# Substitutions in a minibinder against the Hoylesella arginine repressor

An exposed β-strand poses a chemical problem for a binder: its backbone needs hydrogen-bond partners in precise positions, while the surrounding side chains need a mixture of oily and polar neighbours. The arginine repressor from Hoylesella, possibly represented here by just one domain, offered such a site to a 93-residue minibinder. All structures and binding outcomes below were computed, and none came from an assay.

Target sequence: MGTRNRRIEALKTAIAQQELGSQEEILQAIAKRGFVVTQASLSRDLRLLRAVKVLGKNGRKVYELPDESSYKRVSQSRSTLEMPLTTGFESIHFSGNIAVIRTKPGYAASIAHHIDNSGVPEILGTIAGHDTIFALLTAGTMPAEAFKALTQIIPDLEQQ

Starting binder: SEEEEIRRAYAYFMELLRVAEAAGIDVPDLPEEYSEFIGSPRKLLEYIAETLEELARENDLLITLTAEVDGETYRVTAEPGVVEVKELIREVR

In the starting model, the binder's first strand paired with target strand L124–A128, and its first helix covered target I98, I127, F134 and L136. Its C-terminal segment reached a second patch around target R47 and K53. Each variant was built on the current lead, initially the starting binder. Substitutions always refer to the binder.

## L61D and V85F

This pair was expected to lower affinity sharply. Binder L61, in the loop before the first strand, had rested against target I127, while third-strand V85 only grazed target L55. The variant could not be placed reliably on the target. A carboxylate beside isoleucine may have been costly, although the bulkier F85 could also have contributed.

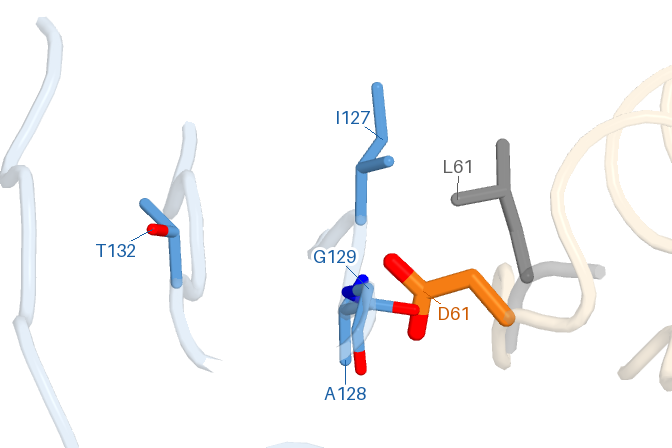
L61D overlaid on the earlier pose near target I127 and A128, with the old side chain gray, the new one orange and target residues blue. Here and below, any dashes link polar atoms that lie close in one sampled model; the text follows the consensus of the predictions, so the two can differ.

## T64V and E87H

These substitutions produced much weaker predicted binding. Binder T64, in the first strand, had hydrogen-bonded to target D116, and third-strand E87 had paired its backbone with target K53. No dependable bound structure emerged. Valine resembles threonine in shape but lacks its hydroxyl, so losing the D116 bond was a plausible cause, though not separable from E87H.

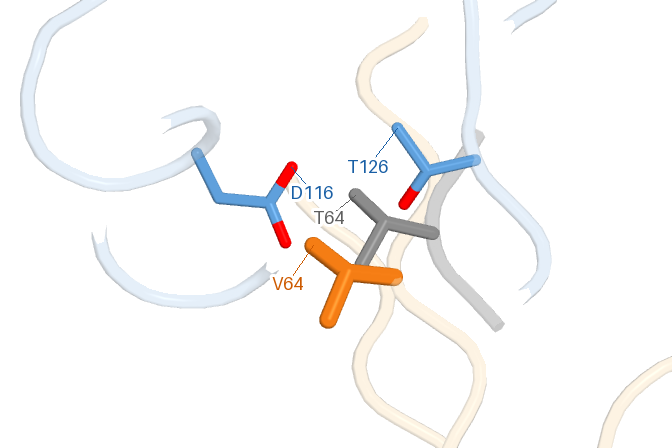
T64V overlaid on the earlier pose beside target D116 and T126.

## T64H and I89Y

Modelled binding with T64H and I89Y was far worse than that of the current lead, and the binding mode was again unresolved. Histidine can form hydrogen bonds, but its ring may not have fitted between target D116 and T126. Tyrosine also added bulk where binder loop residue I89 had met target A51 and Y63.

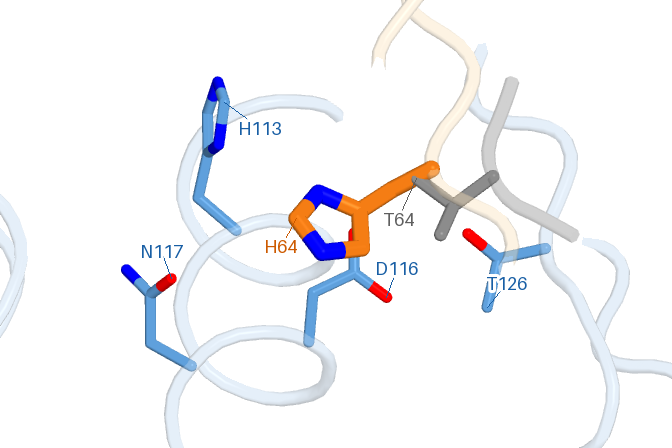
T64H overlaid on the earlier pose among target H113, D116, N117 and T126.

## L62Y and T64S

This variant improved predicted binding. Binder L62, in the first strand, had lain against target helix residues A109 and H113. Tyrosine kept those contacts and the backbone pairing with target A128, extended to A112, and hydrogen-bonded to D116. Binder S64 retained its own D116 bond and gained bonds to target T126.

Broader ring contact and a smaller, well-placed hydroxyl residue probably outweighed the loss of packing by binder I63 and T66. Both substitutions were carried forward, with their separate contributions unknown.

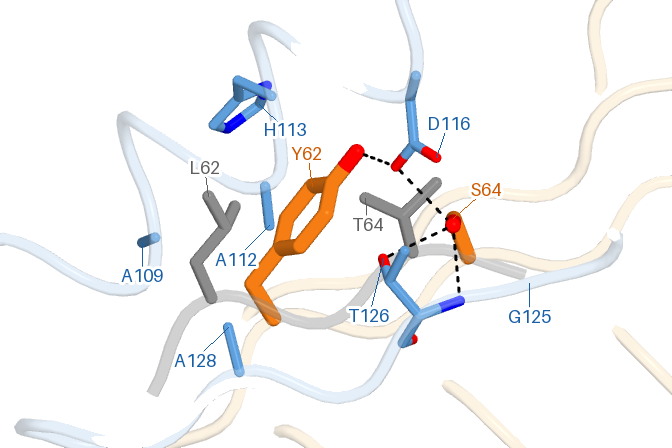
L62Y and T64S beside target A109, A112, H113, D116 and T126.

## L16F and A23I

Enlarging these first-helix residues was expected to reduce affinity greatly. Binder F16 kept leucine's contacts with target G125, I127 and L136 and added T126, while I23 still met target F134. However, the binder shifted, and its V19 lost contact with target I127 and F134. The extra bulk may have displaced the helix from a surface it already fitted.

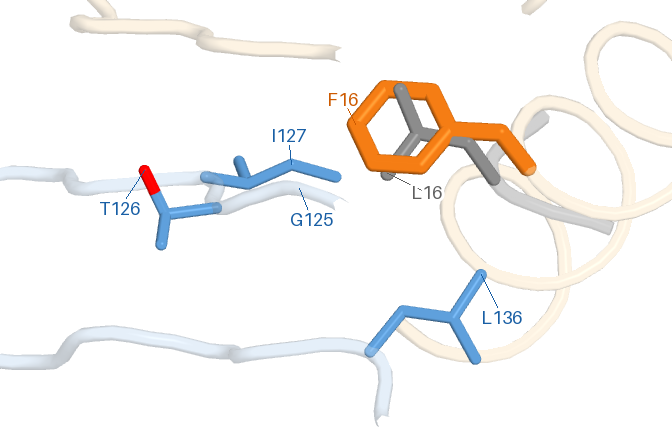
L16F against target G125, T126, I127 and L136.

## Y62F, L65Y and E87K

Together, these changes gave weaker computed binding. Binder F62 stayed against the target helix but lost A109 and the hydrogen bond to D116. Neighbouring Y65 gained contact with target L124, whereas K87 gave up glutamate's pairing with target K53 and salt bridge to K61. The binder moved, and its S64 lost its bonds to target T126. Both the missing hydroxyl and a positive charge near target lysines were plausible liabilities.

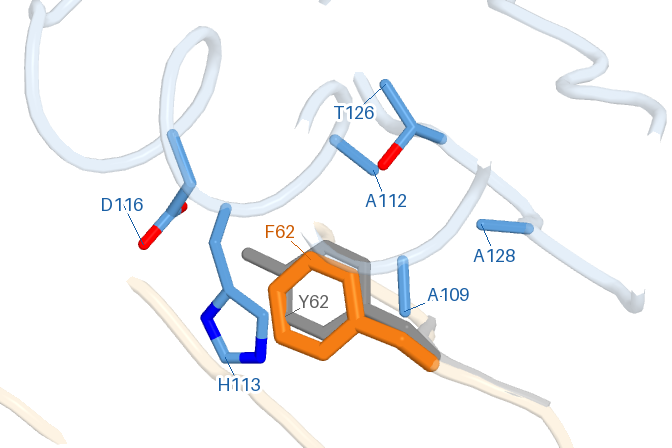
Y62F near target A112, H113 and D116, with the old binder overlaid on the new pose.

## E15H and S64Y

Predicted binding after E15H and S64Y fell far below that of the current lead. In the binder's first helix, H15 preserved glutamate's contacts with target N97 and L136. Binder Y64 kept its backbone pairing and reached target I115, but lost serine's side-chain bonds to D116 and T126. This suggested that a hydroxyl at position 64 helped only when held close to the backbone.

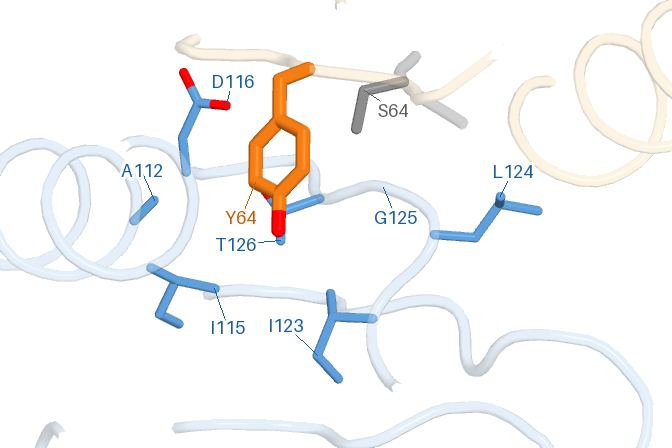
S64Y among target I115, D116, G125 and T126.

## Y12N, E15A and V82S

This combination improved modelled binding. In the binder's first helix, N12 kept tyrosine's contact with target L124 but lost A139, and A15 gave up the hydrogen bond to target N97 and most contact with L136. Third-strand position 82 had no persistent target contact before or after. Binder I89 gained contact with target V52, but the contacts did not readily explain the improvement. All three substitutions entered the current lead.

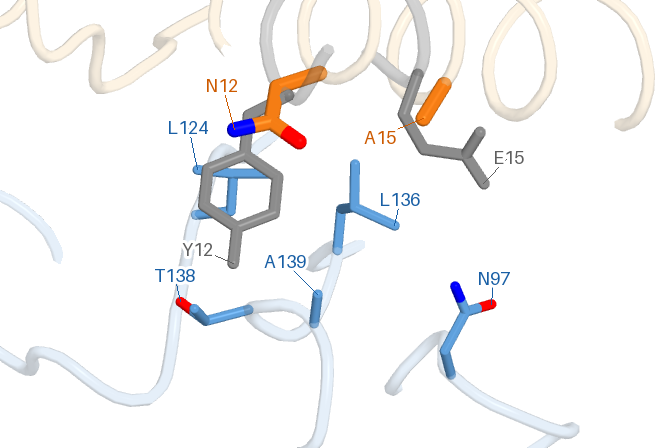
Y12N and E15A near target N97, L124, L136 and A139.

## A20P, L65K and E79V

These substitutions were expected to lower affinity substantially. Binder P20 moved closer to target I127 than alanine had, but proline lacks the backbone NH that a helix needs. Binder K65, like leucine, only skimmed target L124 and G125, and second-strand position 79 stayed off the interface. Bonds from binder S64 to target T126 and from binder Y74 to target K61 disappeared, perhaps through helix distortion or disturbed packing within the binder.

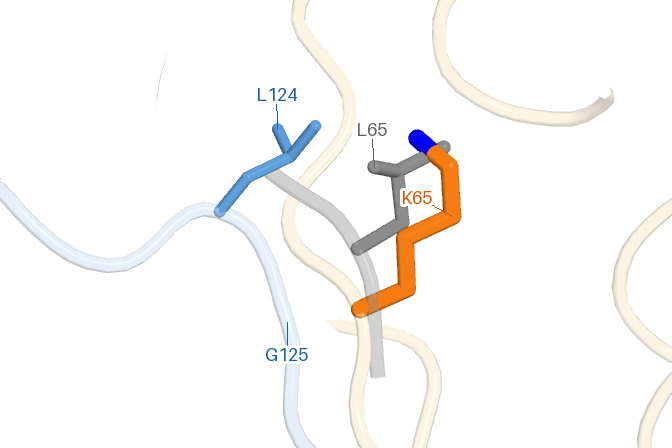
L65K beside target L124 and G125.

## Y62P and S64V

This pair produced far weaker predicted binding, with no trustworthy placement on the target. It removed both hydroxyls that had bonded to target D116. Proline also cannot donate a backbone hydrogen bond, so it probably disrupted the pairing of binder position 62 with target A128.

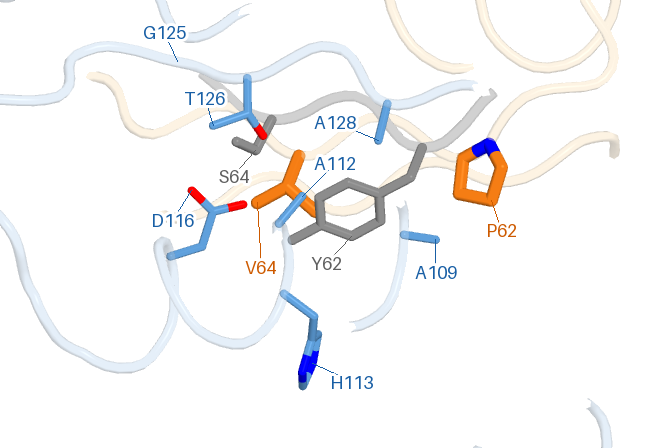
Y62P and S64V overlaid on the earlier pose near target H113, D116, T126 and A128.

## L16V and Y74D

Computed binding with L16V and Y74D was much poorer than that of the current lead. The shorter binder V16 retained target I127 but no longer reached G125 or L136. In the second strand, D74 lost tyrosine's hydrogen bond to target K61 and met R44 instead, as the whole binder shifted. An underfilled hydrophobic patch may have contributed alongside that lost bond.

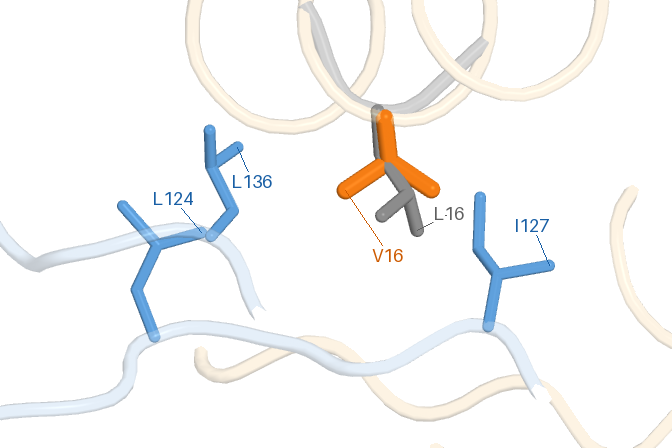
L16V near target L124, I127 and L136, with the old binder overlaid on the new pose.

## V19F, Y62N and E91Y

This variant greatly reduced predicted binding. Binder F19 met the same target residues as valine: I98, I127 and F134. Binder N62 kept its backbone pairing and hydrogen-bonded to target H113, but lost the ring's broad packing and the D116 bond. In the terminal loop, Y91 abandoned glutamate's salt bridge to target R47. The uncovered target helix was a likely cost, though crowding by F19 remained possible.

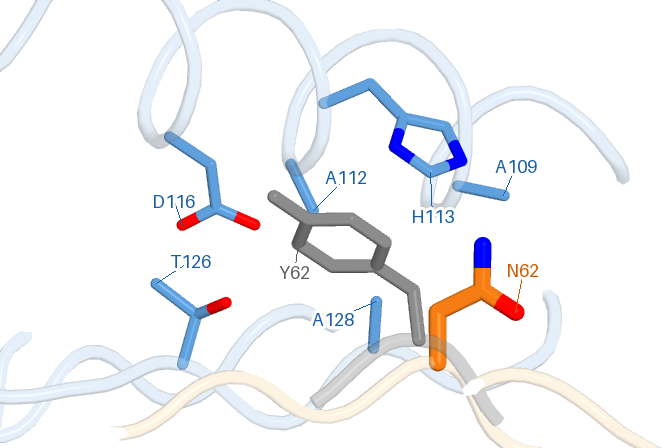
Y62N beside target A112, H113, D116 and A128.

## A20H, I63D and R90W

These changes were expected to weaken affinity severely. Binder H20 pressed against target I127, and loop residue W90 met target R50, whereas arginine had brushed S43. Binder D63, like isoleucine, made little target contact, but brought charge close to hydrophobic I127. The binder shifted, its L16 left target G125, and its E91 lost target R47. Added bulk or the poorly accommodated charge could have been responsible.

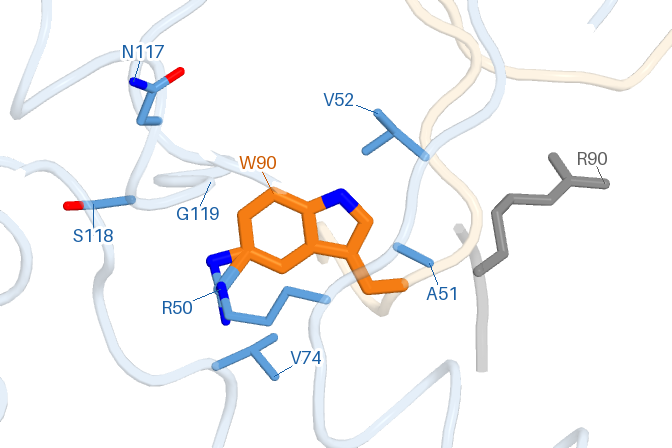
R90W near target R50, A51 and V52, with the old binder overlaid on the new pose.

## A23V, D60S and I89A

This combination left predicted binding essentially unaltered and was not retained. Binder V23 still touched target F134, and loop position 60 remained marginal near target A128. Binder A89 lost isoleucine's contacts with target A51, V52 and Y63, and binder K86 and E91 also lost packing. These contacts therefore seemed dispensable, unless gains such as binder L65 meeting target L124 compensated.

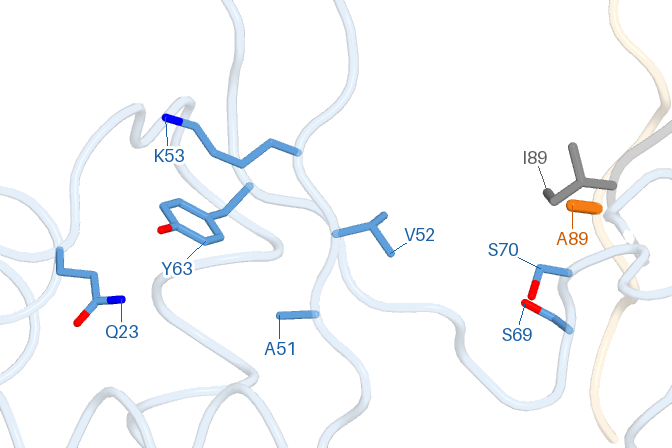
I89A near target A51, V52 and Y63.

## L16N and L65I

Modelled binding after L16N and L65I was far worse than that of the current lead, and no reliable complex was obtained. Binder L65 had only grazed the target, whereas L16 had covered G125, I127 and L136. Asparagine's polar amide probably suited that oily patch poorly, although branching at position 65 might also have disturbed the binder.

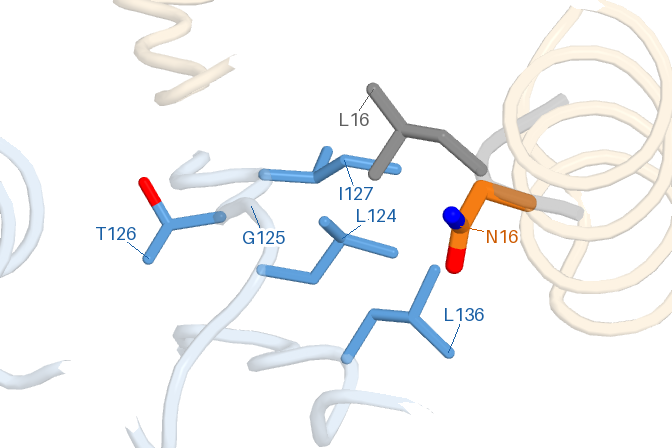
L16N overlaid on the earlier pose near target G125, I127 and L136.

## Y62R, I63L and L65N

This variant reduced predicted binding. Binder R62 lay along target A109, A112 and H113, kept its backbone pairing and formed a salt bridge with D116. Binder L63 gained target I127 as binder L61 lost it, and N65 stayed marginal. Flexible arginine may have replaced the rigid ring imperfectly, but every variant that replaced L65 had also fared worse, leaving the cause uncertain.

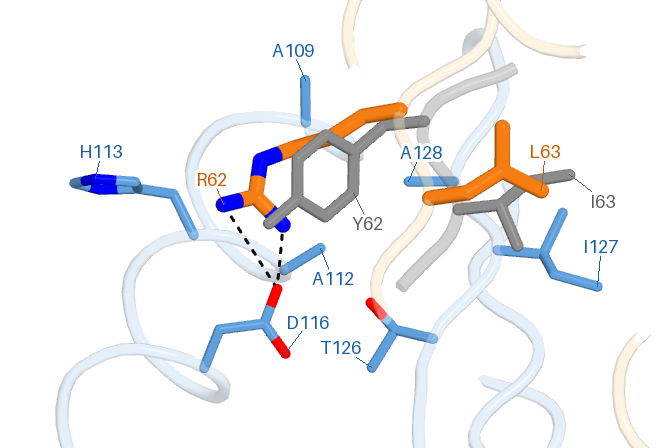
Y62R and I63L near target A112, H113, D116 and I127.

## A11S, L52M and E84D

These substitutions were expected to leave affinity about the same and were not retained. They lay in the binder's first helix, second helix and third strand, respectively. None contacted the target persistently before or after, consistent with modest changes away from the interface having little effect.

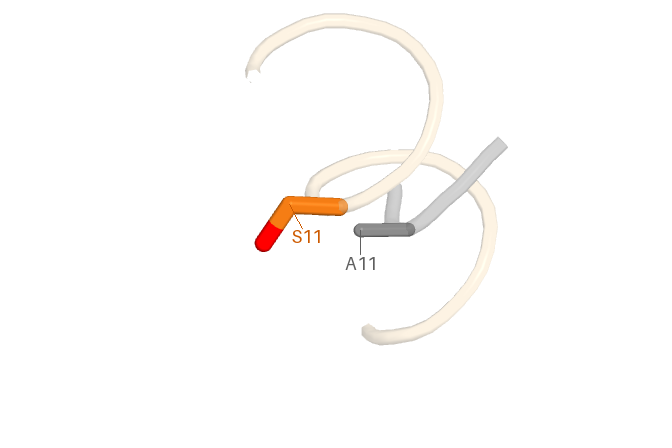
A11S, with no target residue close enough to be drawn.

## What the predictions favored

The best design overall carried Y12N, E15A, L62Y, T64S and V82S. Its predicted binding was better than the starting binder's, and its interface was modelled with confidence.

Final binder: SEEEEIRRAYANFMALLRVAEAAGIDVPDLPEEYSEFIGSPRKLLEYIAETLEELARENDLYISLTAEVDGETYRVTAEPGSVEVKELIREVR

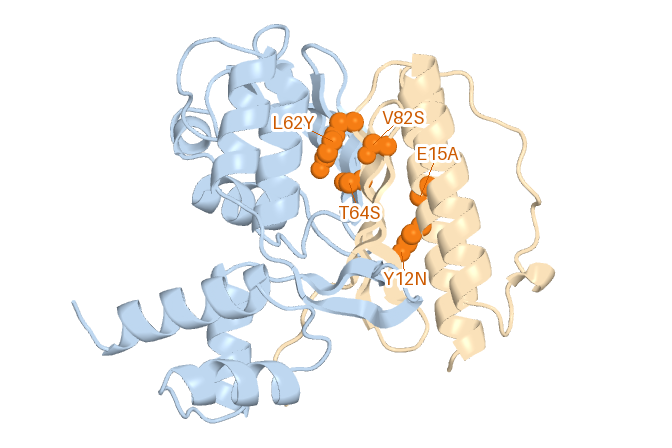
The final complex, with the target pale blue, the binder pale orange and side chains that differ from the start shown as orange spheres.

Because substitutions came in groups, the preferences at individual positions remained inferences. The predictions favored a binder strand paired with target L124–A128 through positions 62, 64 and 66. Position 62 did best with tyrosine, whose ring covered the target helix while its hydroxyl reached D116. Position 64 suited a small hydroxyl residue, with serine bonding to both D116 and T126.

Around target I127, F134 and L136, the models favored moderately sized hydrophobic residues: binder L16, V19 and L61, with alanine or valine at 23. The lead also kept binder Y74 and E87 beside target K61. Binder Y12, E15 and I89 appeared replaceable.

The changes to avoid, on these predictions, were proline in the pairing strand or first helix, bulky or nonpolar residues at 64, larger, smaller or polar replacements for L16, and acidic residues beside target I127.